# A nanobody against a Paracoccaceae carrier domain

How does a binder grip a surface where oily side chains lie among carboxylates? Covering nonpolar groups releases ordered water, but covering a charge is costly unless a partner replaces the water it loses. The target here, a carrier domain-containing protein from Paracoccaceae, presents this mixture across its helices and loops. The binder is a 123-residue nanobody.

Target sequence: MNVRPAVIAALDKTSGLLDRPSLASLALSGGDFDLSELDIDSLATYEIIMQLEDEFGIDLPPASIASTTTLCDLVDVVARAVQAKP

Starting nanobody: QVQLQESGGGLVQAGGSLRLSCAASERISDGGSVGWFRQAPGREREFLAQIRLIGGRTYYAESVKDRTTISRDNAKNTVYLEMNNLNADDTGIYFCAAEFLDWSKPNPAEVYWGQGTQVTVSS

Predicted complex (target, then binder):
């Protein structure tokens, strides 16, 4: 299962990622960037996590994502959680 | 800077229950989470449970989920850990931690640990 499109959509919904040409180009071409380039504060961070949890029926405990800093980090964490579903 | 204090530890008989409190020095914002961890002598610190303050979603380690409950009070200044059916393997120092995730920052996680409270399970 390729979770990357859903991760990009969740980030875009909250941050307007796809309205930013250089970041949108990286996101849509399989590239990477530091999530700190987006204006996503703590509340928005948790809103994105909740959206992904609901969409895939997974748990993303805050402790398990504490080291997530880039788009690819987030994609990897979500992908691993989806793979771990029973 | 938030400060956390655990209480409710001590000696508990096997088969008994514990209820630990994690009191915060100030209100923890809805954008944070509070978790409970424990560490037995000679072992690594182990995740037990976590509650996300916005929405109240709870997370539990598989090893303890059938006998553990994490909860918070209405004022959001205190988080509790209840654990039933204790055994010797539950002996250790129990820590609470407040965690704030903010992807706008280069180091997105800020974690504030309590000092810990000892729980000893006797047979």

Residues are numbered sequentially along each chain, without an antibody numbering scheme. All structures and binding effects below are predicted by computation, and none is measured. Each mutant is made from the running best, initially the starting nanobody, and compared with it.

## The loops around Pro62 and Ser42

I54L/Y59V/E99L is far less likely to bind, by the model. In the starting complex, binder Tyr59 hydrogen-bonds to target Glu53 and lies along Asp59 through Pro62. Binder Glu99 touches Pro62, while Ile54 only grazes the target. Valine has neither tyrosine's reach nor its hydroxyl, a plausible cost, but the mutant has no reliable pose and the mutations cannot be separated.

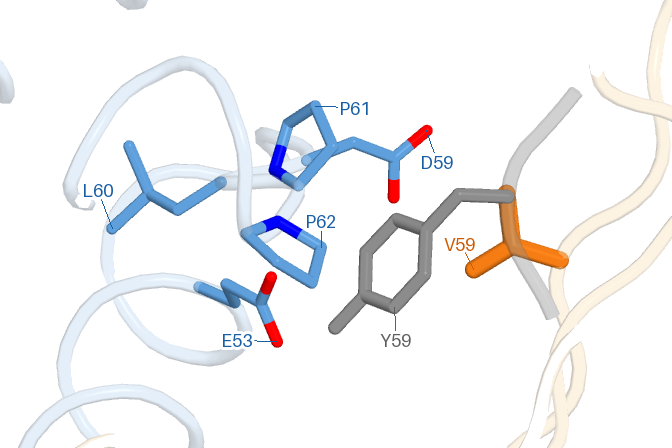
Y59V near target Glu53 and Asp59 through Pro62, with the old side chain gray, the new one orange and target residues blue. Dashes in these pictures mark polar contacts in a single prediction; the text counts only contacts that most of the models share.

G32R/D102N is predicted to destabilize the complex. Binder Gly32 in CDR1 skims target Tyr46, and binder Asp102 in CDR3 rests on Asp41 and Ser42. Removing a negative charge beside Asp41 looks sensible, but arginine adds bulk where there was no side chain. With no dependable structure, the cause stays open.

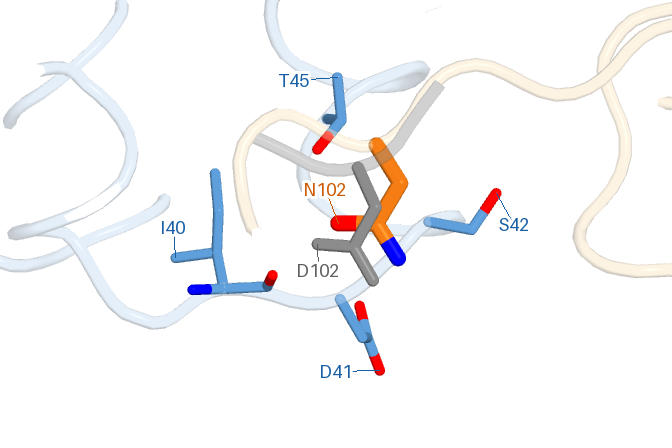
D102N beside target Ile40, Asp41, Ser42 and Thr45.

With E99L/P106K, predicted binding is stronger. Binder residue 99 gives up its hydrogen bonds to target Tyr46 and the Ala63 backbone, and as leucine it lies against Pro62 and Ala66. Residue 106 remains peripheral, near target Ser36 and Thr69. A nonpolar side chain probably suits the proline and alanine better than a carboxylate, although lysine may also help on an acidic target. Both mutations enter the running best.

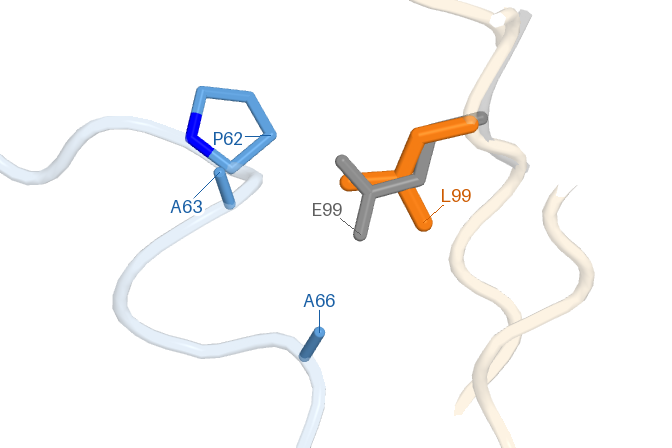
E99L beside target Pro62, Ala63 and Ala66.

## The CDR3 tip and the CDR2 edge

D102H/W103Q makes predicted binding much weaker. Binder Trp103 sits among target Leu35, Ile40, Thr45, Ile48 and Leu74, while its backbone hydrogen-bonds to Ser36 and Thr45. Glutamine is smaller and more polar, so it probably fills this hydrophobic pocket poorly. The mutant cannot be placed reliably, however, and histidine near target Asp41 may share responsibility.

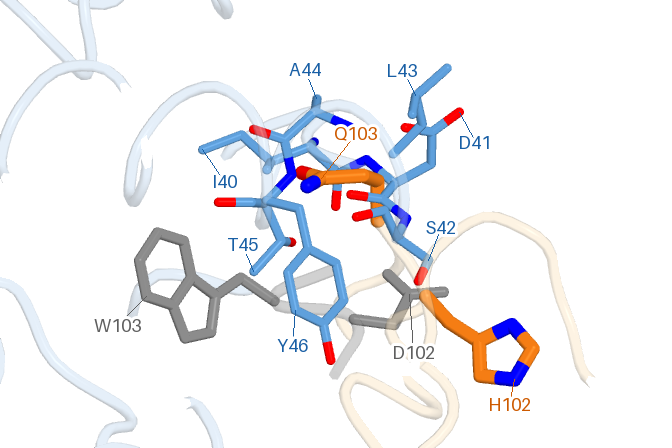
W103Q and D102H laid onto the earlier design's pose, beside target Ile40 through Tyr46.

The model also finds Q50I/W103L far less likely to bind. Binder Gln50 in CDR2 touches target Pro62 and Ala63 and hydrogen-bonds to the Ala63 backbone, which an isoleucine side chain cannot do. Leucine keeps position 103 hydrophobic but shrinks it. No trustworthy pose emerges to distinguish these effects.

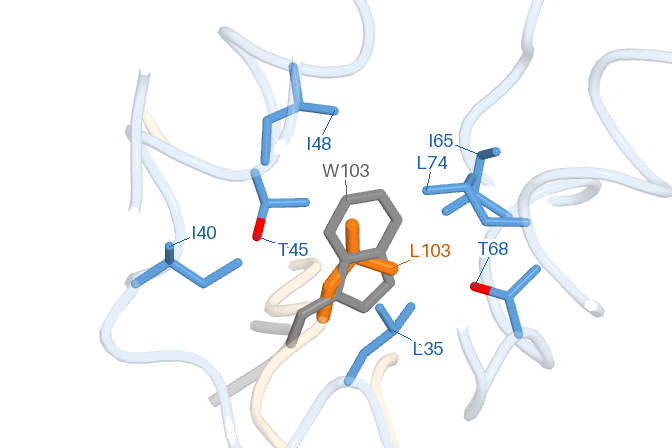
W103L among target Leu35, Ile40, Thr45, Ile48, Ile65, Thr68 and Leu74.

R52D alone weakens predicted binding. Binder Arg52 lies across target Tyr46 and Met50 and forms a salt bridge with Glu53. Aspartate touches Tyr46 and Pro62 but loses Met50 and the bridge, and binder Arg57 loses its hydrogen bond to the Ile58 backbone. In this setting, new contacts elsewhere, such as binder Ile54 against target Leu43, apparently fail to compensate.

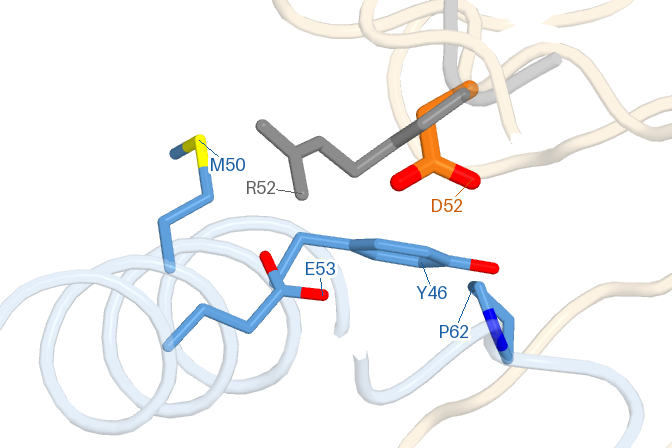
R52D near target Tyr46, Met50, Glu53 and Pro62.

W103L on its own is predicted to destabilize the complex greatly. The binder's leucine still meets target Leu35, Ile40 and Thr45 but no longer reaches Ile48 or Leu74. Backbone hydrogen bonds from binder residue 103 to Ser36 and from Ser104 to Ile40 also disappear. Hydrophobicity alone seems insufficient: the large indole ring probably both fills the pocket and positions the loop.

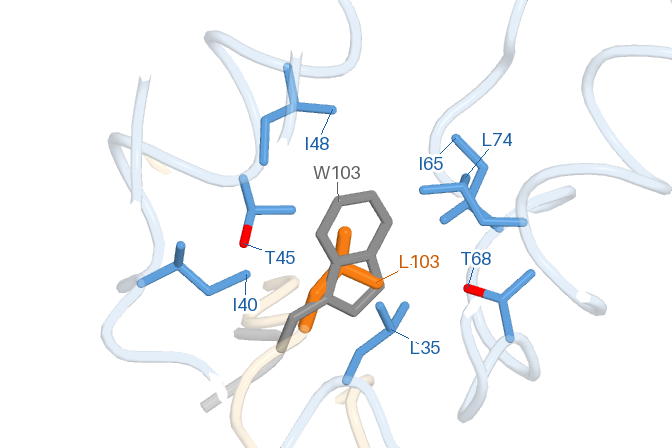
W103L in the pocket bordered by target Leu35, Ile40, Thr45, Ile48 and Leu74.

## The Tyr46 helix and its neighbours

G32A/R52D/I54L is more likely to bind, by the model. Binder Leu54 adds target Leu43 and Glu47 to the Tyr46 and Met50 contacts that isoleucine made. Binder Ser33 leaves Pro62 to rest against Tyr46 and hydrogen-bond to it, while Ala32 remains marginal. Asp52 again forfeits the salt bridge and now puts a like charge near target Glu53.

Since R52D alone is unfavorable, its companions must offset its cost or change its setting. Broader coverage of the helix is a reasonable explanation, though no mutant isolates it. All three mutations are carried forward.

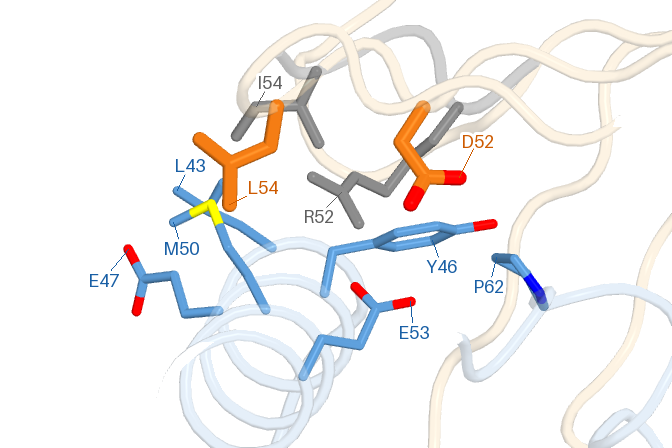
R52D and I54L beside target Leu43, Tyr46, Glu47, Met50, Glu53 and Pro62.

For S33K/L101Y/P108W, predicted binding is far weaker. Each mutation enlarges a binder residue already in contact: Ser33 at target Tyr46, Leu101 among Thr45, Tyr46, Pro62, Ile65 and Ala66, and Pro108 against Thr69. Crowding is plausible, as is the loss of serine's hydroxyl, but there is no reliable pose in which to check either.

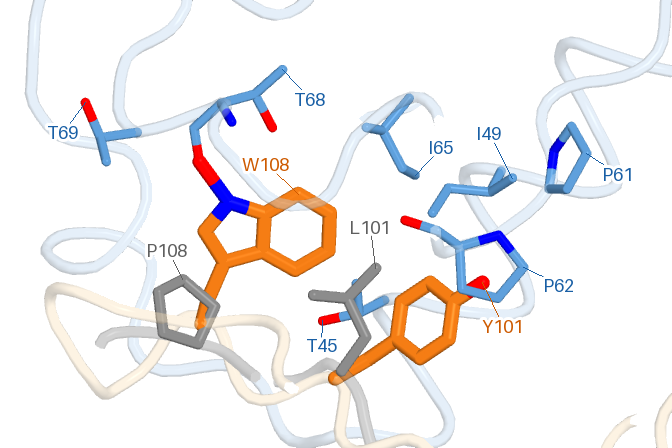
L101Y and P108W near target Thr45, Ile49, Pro62, Ile65 and Thr69.

D30L/Y59H/L101V is predicted to be strongly destabilizing. Binder Asp30 only brushes target Leu43 and Tyr46, whereas the other positions are well engaged. Histidine shortens the reach of binder residue 59 toward Glu53, and valine may leave a gap where Leu101 spans Tyr46 and Ile65. These remain guesses because the mutant's placement is uncertain.

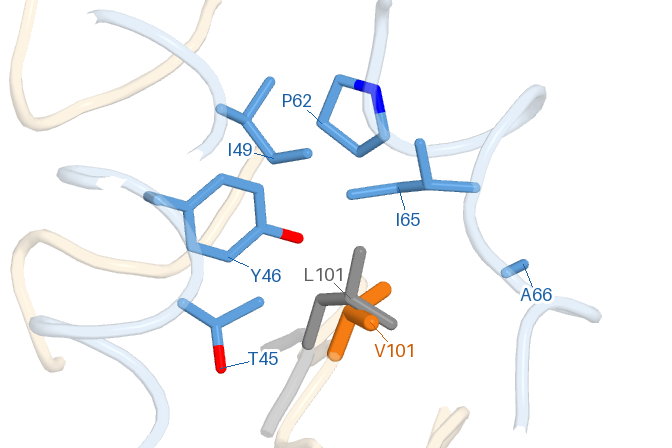
L101V among target Thr45, Tyr46, Ile49, Pro62, Ile65 and Ala66.

Q50I by itself is predicted to stabilize the complex. In the running best, binder Gln50 has lost its earlier hydrogen bond and merely skims target Pro61 through Ala63. Isoleucine settles against Pro62, and binder Trp103 gains contact with Ile65 and a hydrogen bond to Thr68, although a few other contacts lapse. Replacing an idle amide with hydrocarbon probably suits the proline ring. The mutation is kept, and its earlier pairing with W103L shows how a mutant can conceal a potentially useful component.

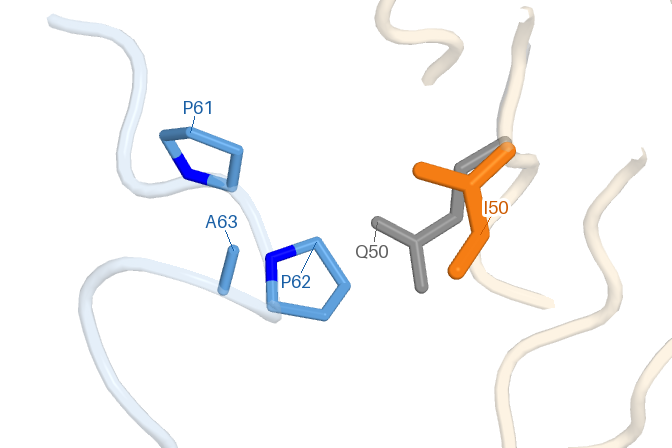
Q50I beside target Pro61, Pro62 and Ala63.

L54Y/L99M/D102Y leaves the nanobody much less likely to bind, by the model. The binder's new tyrosines touch the same target residues as their predecessors, but Met99 loses Pro62. The CDR3 tip also rearranges: Trp103 loses its hydrogen bonds to the target's Ser36 and Thr68 backbones and takes over the Ile40 backbone bond from Ser104. Added bulk may displace the loop, though no single mutation can be blamed.

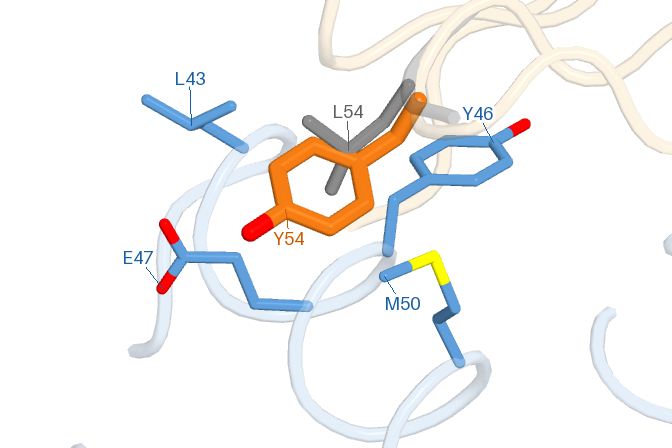
L54Y against target Leu43, Tyr46, Glu47 and Met50.

Predicted binding falls sharply with A32N/R57K/Y59F. Binder Lys57 keeps salt bridges to target Glu53 and Asp59 but loses arginine's bridge to Asp54. Phe59 preserves the ring's contacts but has no hydroxyl for Glu53, and Asn32 stays peripheral. Binder Trp103 and Ser104 also lose bonds to the target backbone. The acidic patch seems to reward arginine's broad guanidinium group and tyrosine's hydroxyl, although their contributions are not separated.

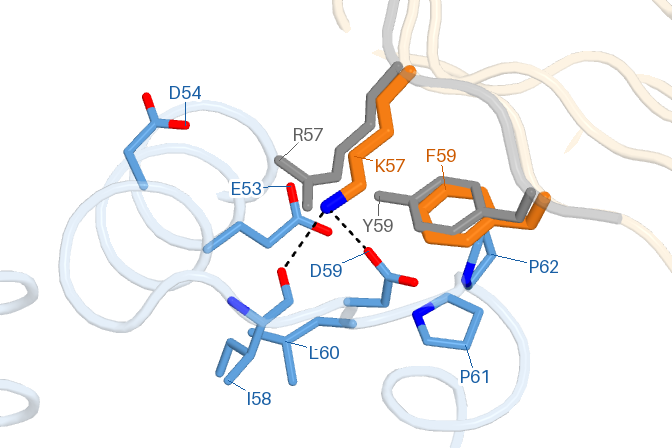
Y59F and R57K near target Glu53, Asp54 and Ile58 through Pro62.

The single mutation L101G is predicted to destabilize the complex severely. Binder Leu101 bridges target Tyr46, Pro62, Ile65 and Ala66, and without it no credible pose is found. Glycine presumably empties that space and loosens CDR3. The mutants containing valine or tyrosine here are consistent with a need for leucine's shape, but both carry other mutations.

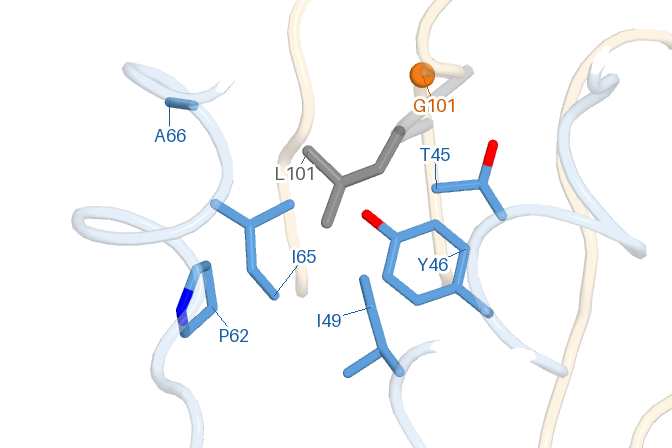
L101G among target Thr45, Tyr46, Ile49, Pro62, Ile65 and Ala66.

## CDR3 along Ile40 and Thr69

Y59D/L99V/W103S gives far weaker predicted binding. The binder's aspartate replaces a hydrogen-bond donor beside target Glu53 with a like charge, valine shortens the side chain at Pro62, and serine removes the ring from the Leu35 and Ile48 pocket. The pose is unresolved, but given W103L, losing tryptophan could be sufficient.

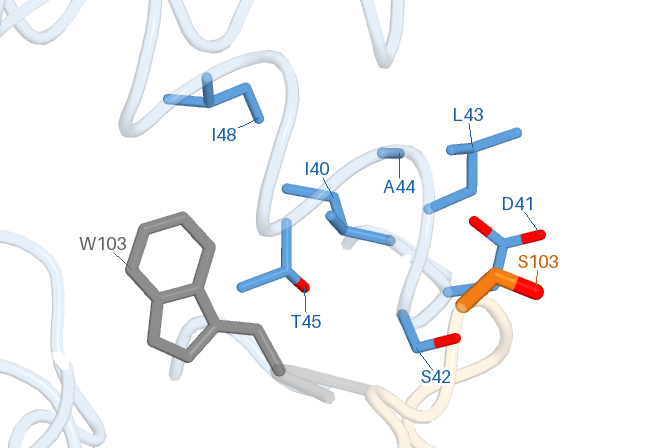
W103S laid onto the earlier design's pose, near target Ile40 through Thr45 and Ile48.

By the model, S104T/P108L is much less likely to bind. Binder Ser104 touches target Asp39 and pairs its backbone with that of Ile40, while Pro108 rests on Thr69. Adding a branch at one position and removing proline's constraint at the other could reshape CDR3, but no dependable structure confirms this.

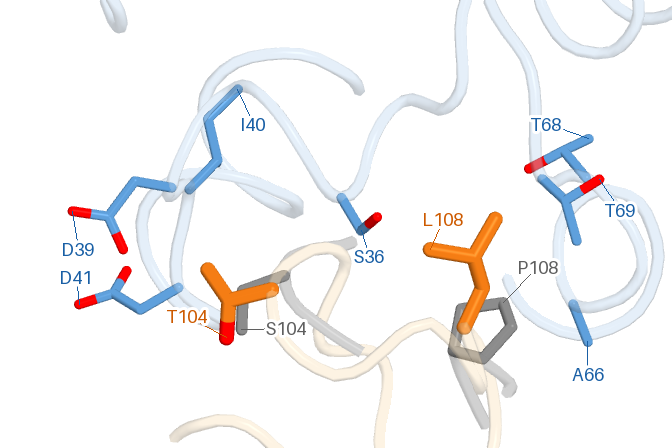
S104T and P108L near target Asp39, Ile40, Ala66, Thr68 and Thr69.

S104T alone also weakens predicted binding greatly. The binder's threonine leans on target Ile40 but loses both the Asp39 contact and the backbone hydrogen bond to Ile40. A new bond from the binder's Leu101 backbone to target Ser42 does not make up for this. The extra methyl group probably prevents the close approach that backbone pairing requires.

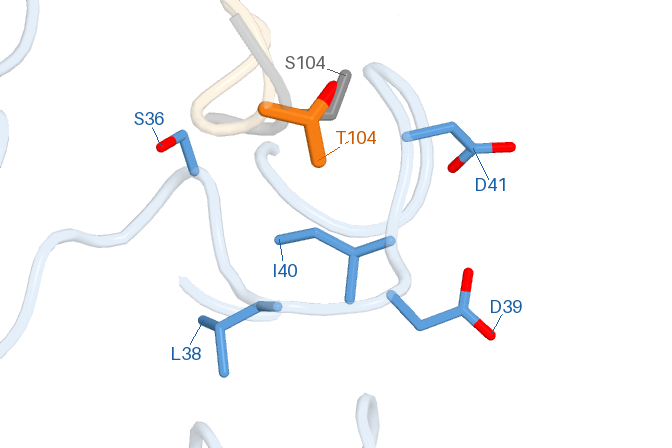
S104T beside target Ser36 and Leu38 through Asp41.

## The interface as a whole

The best design overall carries G32A/Q50I/R52D/I54L/E99L/P106K. Its predicted binding is much stronger than that of the starting nanobody, and its interface is modelled with confidence. Binder Lys106, at first peripheral, forms a salt bridge with target Asp34 in this complex.

Best design: QVQLQESGGGLVQAGGSLRLSCAASERISDGASVGWFRQAPGREREFLAIIDLLGGRTYYAESVKDRTTISRDNAKNTVYLEMNNLNADDTGIYFCAALFLDWSKKNPAEVYWGQGTQVTVSS

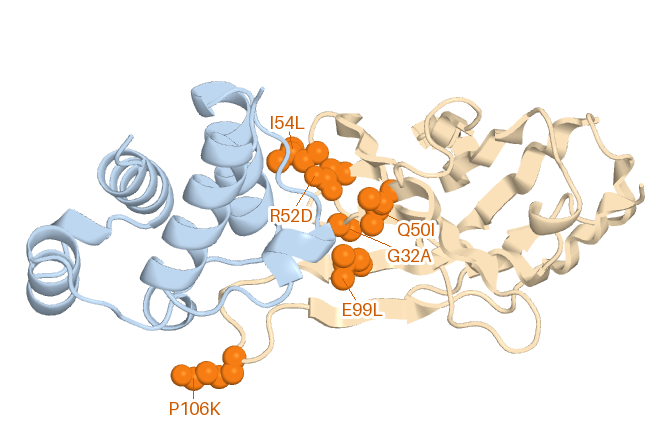
The whole final complex, with the target pale blue, the binder pale orange and side chains that differ from the start shown as orange spheres.

The predictions favor a binder anchored by CDR3. Position 103 calls for tryptophan in the pocket lined by target Leu35, Ile40, Ile48, Ile49, Ile65 and Leu74. Position 101 favors leucine between Tyr46 and Ile65, and position 104 a small serine that permits backbone pairing with Ile40. Single mutations support each of these preferences.

Around that anchor, the predictions favor aliphatic side chains: binder Ile50 and Leu99 against target Pro62, and Leu54 along Leu43, Tyr46 and Met50. Polar groups belong where they have partners, with binder Ser33 at target Tyr46, and Arg57 and Tyr59 at the acidic patch around Glu53. Apart from Ile50, these preferences rest on combined mutations and modelled contacts. Binder Asp52 is tolerated in this company but is no general recommendation beside target Glu53.

The changes to avoid, by these predictions, are shrinking binder residue 101 or 103, branching residue 104, and probably adding bulky rings at established contacts or stripping hydrogen-bond donors from the side facing the target's acidic patch.